# Minibinder variants against an ASCH domain-containing protein

The target is an ASCH domain-containing protein from Bacteria candidate phyla.

Target sequence: MCTHKMKLEREPFEKIIRGQKIIESRLYDEKRRQINIGDHIEFISIRNPSKKILTKVKALYRYDSFKDLFSDLPSDYFGSISKTELIREIKTFYSEDEERKYGVIGIKIELLK

Starting binder: MRIVLDLIDARYIIDEQPDGTFVVTVNYRRRPKPSRPYEATVNMTREELAAFLRQVEEEEARQ

Predicted starting complex, target first:
């Protein structure tokens, strides 16, 4: 079992605390390829780095694209009311070239406690 | 203990954990479906695994 550290913007961070978000989406890059079922993820708020939450990895879902990921799973699992908003938001963080290079991963988490 | 089921549409790897749960990895082959993900790994209880395997058997019987 390993503990991975990942940063989040304030809104998704707080949605995990409220139970409104149970899947985090990322590129399946070198760092994410090290995450296994049962590992822990410590999310750190970018805005307030003293705020941290600990989660457990419950499922890992690999896709070729964010579009496939957001189409396959309910948008509320990601903390959003619509897939259109999810796609628009994710494009501000990742390029299509990066998406093609790495693929994507949905990480289902369980808040510890 | 590890069990491997190599079926025509998917390969299933089932690993029993020390706590009595199971880690199930599914690699999908050429199902002509919106099969998304192409790989999934899920932690399941014994009861969840039993239900999952019944579903797999039912799908195999239909094909």
């Amino acid at each position: 079992m390993c503990t991975h550290k990942m940063k989040l913007e304030r809104e998704p961070f707080e949605k995990i605390i409220r139970g409104q978000k149970i899947i985090e989406s990322r590129l399946y890059d070198e760092k994410r390829r090290q995450i296994n079922i049962g590992d822990h993820i410590e999310f750190i708020s970018i805005r307030n780095p003293s705020k941290k939450i600990l989660t457990k990895v419950k499922a890992l879902y690999r896709y070729d694209s964010f579009k496939d990921l957001f189409s396959d799973l309910p948008s509320d699992y990601f903390g959003s009311i619509s897939k259109t908003e999810l796609i628009r938001e994710i494009k501000t963080f990742y390029s299509e070239d990066e998406e093609r290079k790495y693929g994507v991963i949905g990480i289902k988490i369980e808040l510890l406690k | 203990m590890r069990i491997v089921l190599d079926l025509i549409d998917a390969r299933y790897i089932i690993d029993e954990q020390p706590d009595g749960t199971f880690v199930v990895t599914v690699n999908y082959r050429r199902r002509p479906k919106p099969s998304r993900p192409y790989e999934a790994t899920v932690n399941m209880t014994r009861e969840e695994l039993a239900a999952f395997l019944r579903q797999v058997e039912e799908e195999e019987a239909r094909q």

All structures and outcomes here are computed predictions, and none is a laboratory measurement.

## 1. P34K, R36V, A40I

Together, the binder replacements P34K, R36V and A40I are predicted to be deleterious relative to the starting design, which remains the baseline. In the starting binder's loop, P34 makes no lasting target contact and R36 grazes target Y63 and D72, while A40, on strand 4, rests against target Y61. The mutant cannot be placed reliably on the target, so its contacts are unknown, and no single replacement can be blamed.

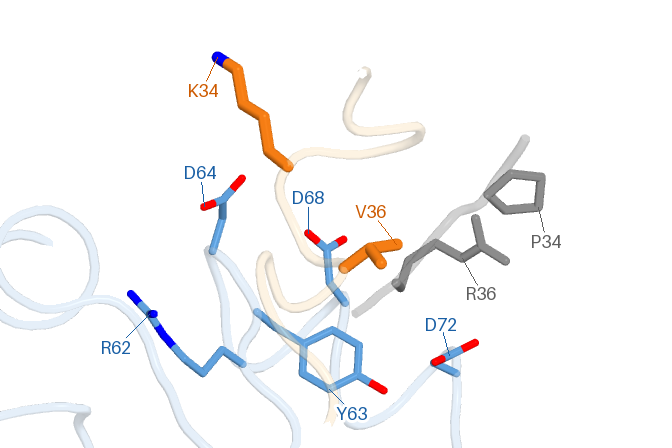
R36V and P34K overlaid on the baseline pose, with old side chains gray, new ones orange, and target R62, Y63, D64, D68 and D72 blue. The close-ups each come from a single predicted structure, whose polar contacts are dashed; some don't hold up in repeat predictions, and the text doesn't count them.

## 2. P37I

P37I is predicted to be neutral, and the baseline keeps its proline. This binder loop residue lies against target Y63, and isoleucine reaches target Y61 as well. The wider contact with these aromatic residues brings no evident gain.

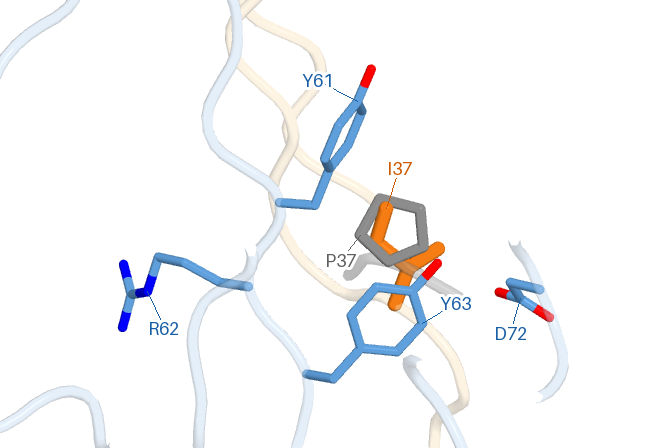
P37I beside target Y61, R62, Y63 and D72.

## 3. T41I

T41I is predicted to be strongly beneficial, and this mutant becomes the baseline. On binder strand 4, both threonine and isoleucine form a backbone hydrogen bond with target L60 and lean on target I37. Since the partners are unchanged, the gain probably comes from the quality of the contact: isoleucine keeps the branched shape that suits a strand, but offers target I37 a larger, fully nonpolar surface with no hydroxyl to bury.

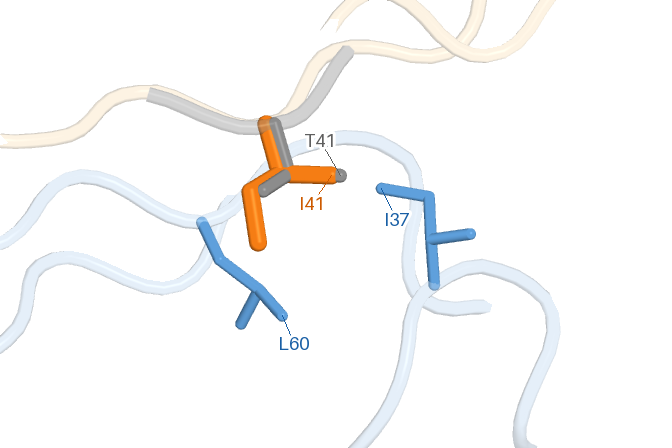
T41I with target I37 and L60.

## 4. A40V

The A40V replacement is predicted to be damaging and is not kept. Valine meets target Y61, as alanine does. Further along the binder strand, I41 gains contact with target L60, while V42 loses its contact with target Y61. The extra bulk may shift how the strand sits on the target.

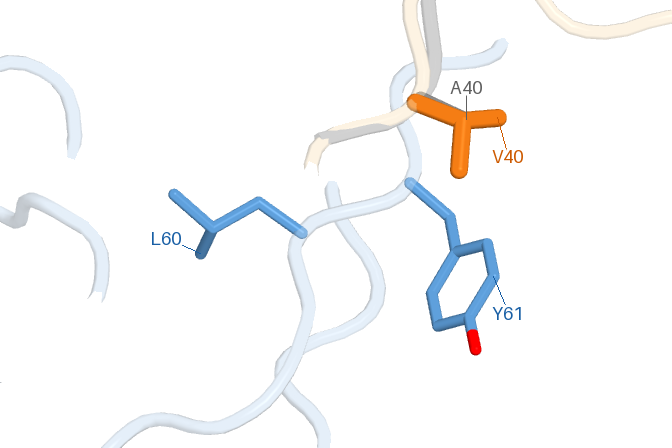
A40V next to target L60 and Y61.

## 5. R36S, Y38D, I41V

Combining R36S, Y38D and I41V is predicted to be severely deleterious, so the baseline stands. Before the change, binder R36 skims target Y63 and D72, binder Y38 lies across target R62, Y63 and D64, and binder I41 covers target I37. The mutant has no dependable placement. An aspartate near target D64 and a smaller side chain against target I37 could both be costly, but the effects cannot be separated.

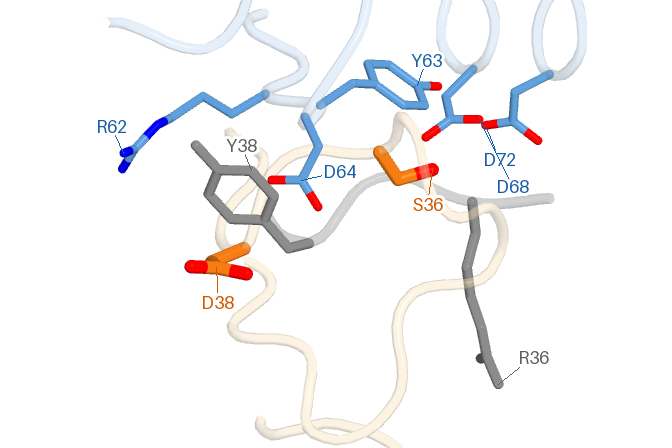
Y38D and R36S overlaid on the baseline pose, near target R62, Y63, D64, D68 and D72.

## 6. Y38H

Y38H is predicted to be advantageous and joins T41I in the baseline. On binder strand 4, histidine preserves the backbone hydrogen bond with target R62 and the contacts with target Y63 and D64. It gives up tyrosine's packing and additional hydrogen bond with R62, and instead forms a hydrogen bond to D64. The smaller ring may be well placed to present a donor to that carboxylate.

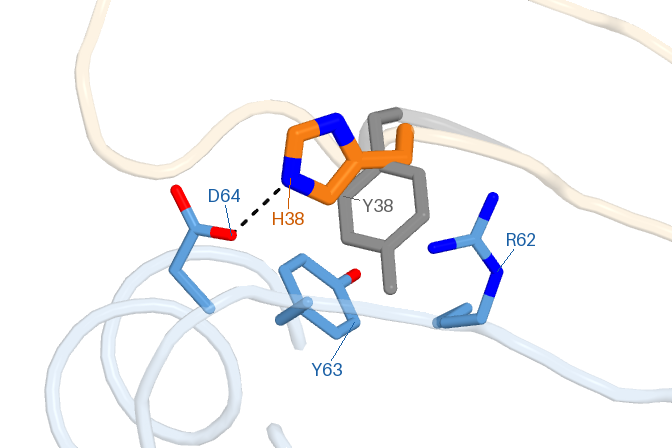
Y38H with target R62, Y63 and D64.

## 7. P34H

The P34H mutant is predicted to be tolerated, with no clear change, and is not carried forward. Neither proline nor histidine at this binder loop position engages the target consistently, which probably explains the indifference.

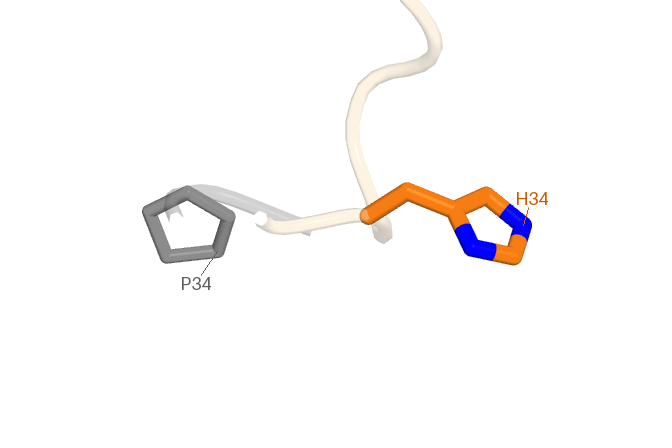
P34H, with the old binder overlaid on the new pose and no target residue near enough to draw.

## 8. P37Y

P37Y is predicted to be highly damaging, leaving the baseline unchanged. The binder's proline sits against target Y63, whereas tyrosine contacts target R62 instead. At the far end of strand 4, binder N43 also stops packing against target K58. This suggests that the large ring fits poorly in the proline's place and disturbs the interface beyond the loop.

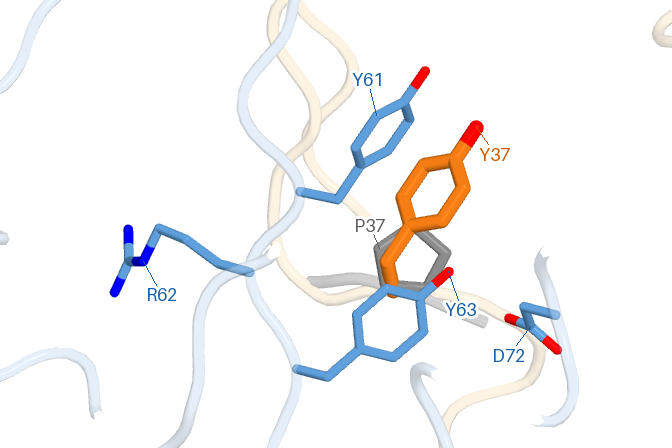
P37Y among target Y61, R62, Y63 and D72.

## 9. A40M

A40M is predicted to be deleterious, so alanine stays. Methionine still touches target Y61, but binder N43 loses its packing against target I37 and K58. Both branched valine and flexible methionine fare worse than alanine, which suggests that there is little room between this part of the strand and the target's tyrosine.

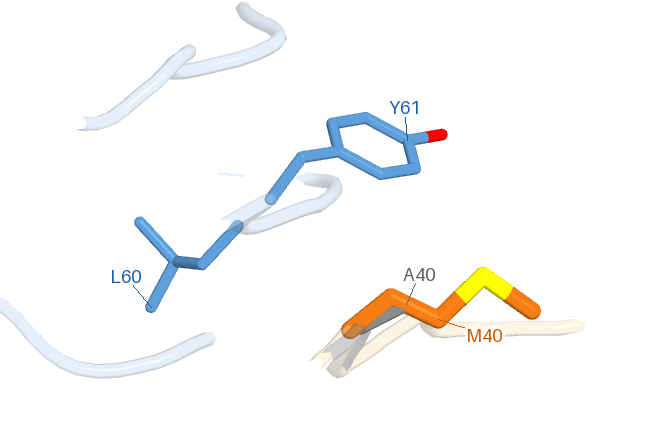
A40M beside target L60 and Y61.

## 10. S35I, V42I, N43E

The combination of S35I, V42I and N43E is predicted to be beneficial, and all three enter the baseline. In the binder loop, S35 contacts target S71 and D72, whereas I35 lies against D68 and D72 on the target's helix. Binder I42 keeps valine's partners, target A59 and Y61, with a larger nonpolar side chain.

Binder E43 retains asparagine's backbone hydrogen bond with target K58 and its packing against target I37 and K58. It exchanges a further hydrogen bond to K58 for salt bridges with target K56 and K58. Charge pairing and fuller packing are both plausible contributors, but none of the replacements is tested alone.

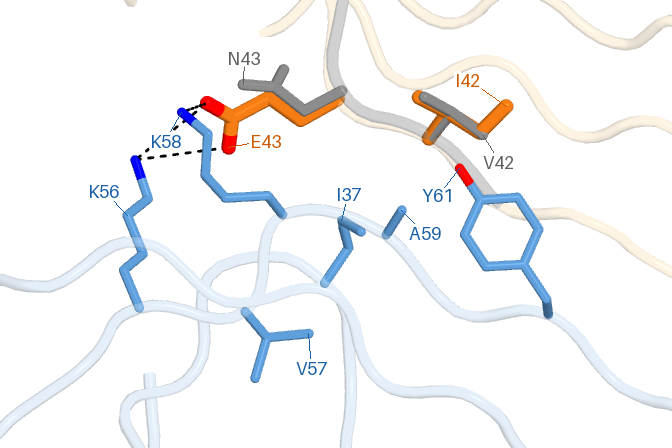
N43E and V42I with target I37, K56, V57, K58, A59 and Y61.

## 11. R36E

Reversing a binder loop charge with R36E is predicted to be strongly deleterious, and arginine is retained. Both side chains only brush target Y63 and D72, and binder E39 even gains a salt bridge with target R62, so direct contacts do not explain the loss. Longer-range electrostatics might, since target D64, D68 and D72 make this region acidic.

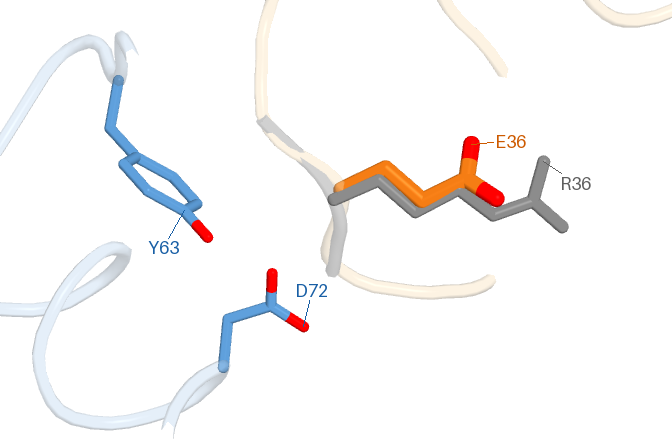
R36E near target Y63 and D72.

## 12. I35G

I35G is predicted to be damaging and is set aside. Binder I35 rests on target D68 and D72, while glycine makes only glancing contact with these and target Y63. A new salt bridge between binder E39 and target R62 does not compensate. Removing the side chain probably costs packing against the helix and may loosen the loop.

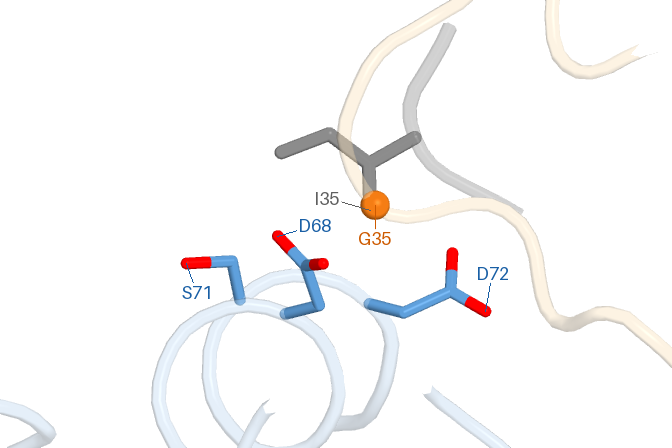
I35G beside target D68, S71 and D72.

## 13. P37M

The P37M replacement is predicted to be deleterious, and the baseline holds. Methionine adds target Y61 to proline's contact with target Y63, and target R62 gains packing from binder H38 and a salt bridge from binder E39. However, binder I35 loses contact with target D68. A change in the loop's seating may outweigh the added interactions.

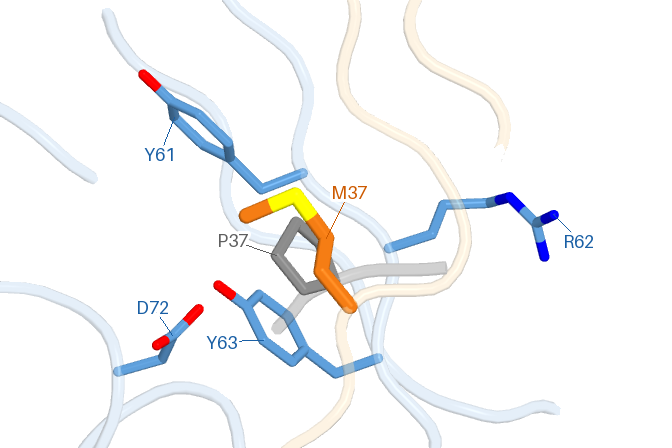
P37M with target Y61, R62, Y63 and D72.

## 14. P37V

P37V is predicted to be damaging and is not adopted. Valine keeps the contact with target Y63. As with methionine, binder H38 and E39 gain interactions with target R62 while binder I35 lets go of target D68. Proline may help shape the loop, although isoleucine is tolerated here in the starting design, so any preference could depend on the side chain or on neighbors such as binder I35.

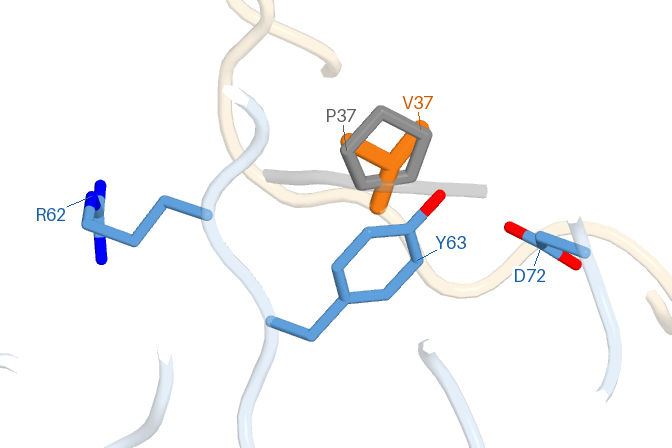
P37V next to target R62, Y63 and D72.

## 15. P32G, H38L, E39M

As a set, P32G, H38L and E39M are predicted to be deleterious, and none is kept. Binder loop position 32 has no persistent target contact with either residue. Binder L38 and M39 preserve the backbone hydrogen bonds with target R62 and add packing against it, but leucine cannot make histidine's hydrogen bond to target D64. That loss, the removal of the glutamate's charge or a more flexible loop could each contribute.

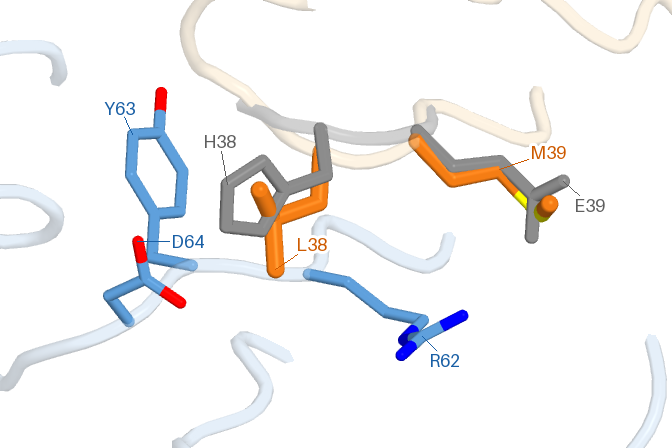
H38L and E39M with target R62, Y63 and D64.

## 16. E39S

E39S is predicted to be damaging, so the baseline keeps glutamate. The backbone hydrogen bond from this strand 4 position to target R62 survives, and binder H38 gains packing against the same arginine. These contacts do not account for the outcome. Glutamate may offer useful attraction to R62, as the two form a salt bridge in several related designs, though not in the baseline.

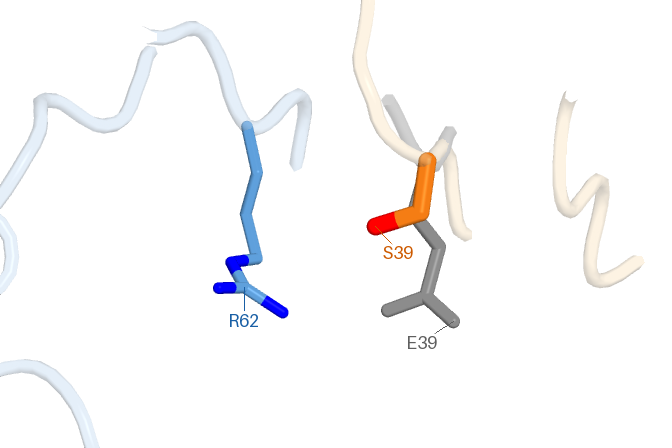
E39S beside target R62.

## 17. I42F

Introducing an aromatic ring with I42F is predicted to be deleterious, and isoleucine stays. Binder I42 spans target A59 and Y61, whereas phenylalanine meets only Y61. Binder I41 gains contact with target L60, but binder E43 no longer packs against target K58. The ring is probably too bulky for a site that accepts valine or isoleucine.

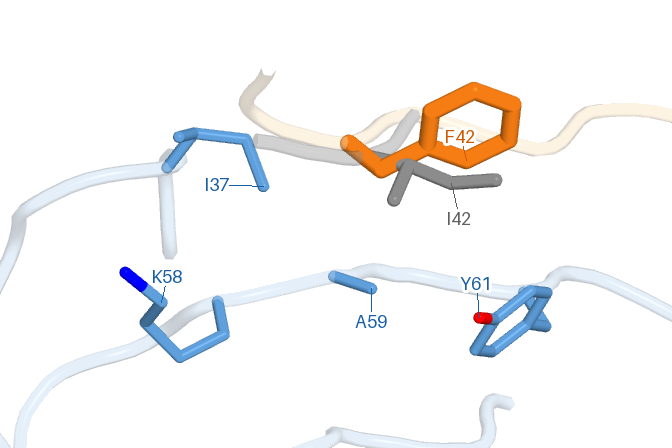
I42F among target I37, K58, A59 and Y61.

## 18. R36D

R36D is predicted to be severely damaging and is dropped. Binder R36 has only marginal contact with target Y63 and D72, yet with aspartate the model finds no convincing arrangement of the complex. Both acidic replacements carry a large penalty, which supports the inference that the target's nearby aspartates disfavor negative charge here.

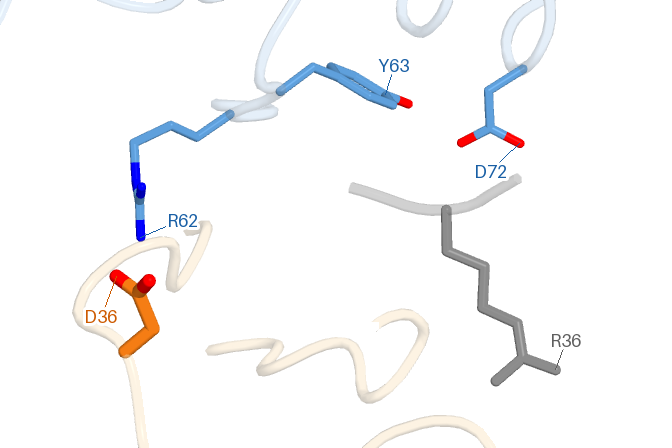
R36D overlaid on the baseline pose, near target R62, Y63 and D72.

## 19. V23W, R36Y, H38Q

The mutant carrying V23W, R36Y and H38Q is predicted to be deleterious, and the baseline is unchanged. On binder strand 3, tryptophan contacts target I37 as valine does. Binder Y36 skims target Y63 and D72 like the arginine, and binder Q38 keeps histidine's interactions while adding packing against target R62. Binder E39 gains a salt bridge with R62, and binder I41 gains packing with target L60. The contacts leave the decline unexplained, though the lost positive charge or tryptophan's bulk may matter.

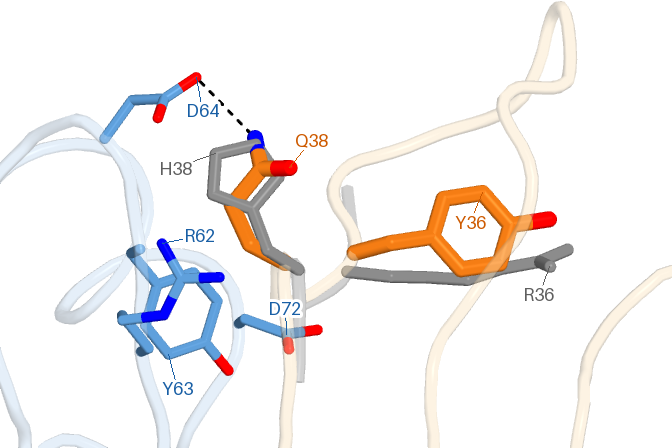
H38Q and R36Y with target R62, Y63, D64 and D72.

## Final design

The best design is mutant 10, which carries S35I, Y38H, T41I, V42I and N43E. Together these are predicted to be strongly advantageous over the start, and the interface is modelled with confidence.

Final binder: MRIVLDLIDARYIIDEQPDGTFVVTVNYRRRPKPIRPHEAIIEMTREELAAFLRQVEEEEARQ

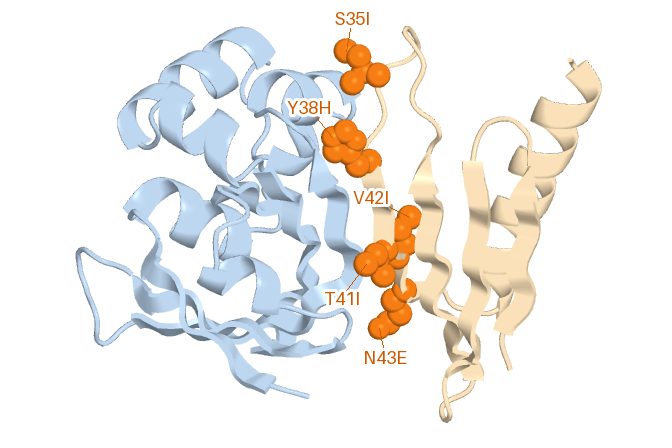
The final complex, with the target pale blue, the binder pale orange and side chains that differ from the start as orange spheres.

## What this target wants from a binder

The predictions favor a binder strand whose backbone pairs with target K58, L60 and R62. Along it, they favor isoleucine at binder position 41 against target I37, the largest gain from a single replacement. Position 38 does best with histidine, which hydrogen bonds to target D64, position 40 with a small alanine against target Y61, and position 42 with a medium aliphatic side chain over target A59 and Y61. Glutamate is preferred to serine at position 39, near target R62. Binder E43 pairs with target K56 and K58, although its benefit is seen only in combination.

In the binder loop, the predictions favor isoleucine over glycine at 35, arginine at 36 near the target's acidic helix, and proline at 37 against target Y63. Binder V23 contacts target I37 and binder R30 forms a salt bridge with target D64, but neither is tested alone.

The changes to avoid are negative charge at binder position 36, tyrosine at 37, larger side chains at 40 and phenylalanine at 42. Added contacts are a poor guide on their own, especially when they come at the cost of packing elsewhere along the strand or loop.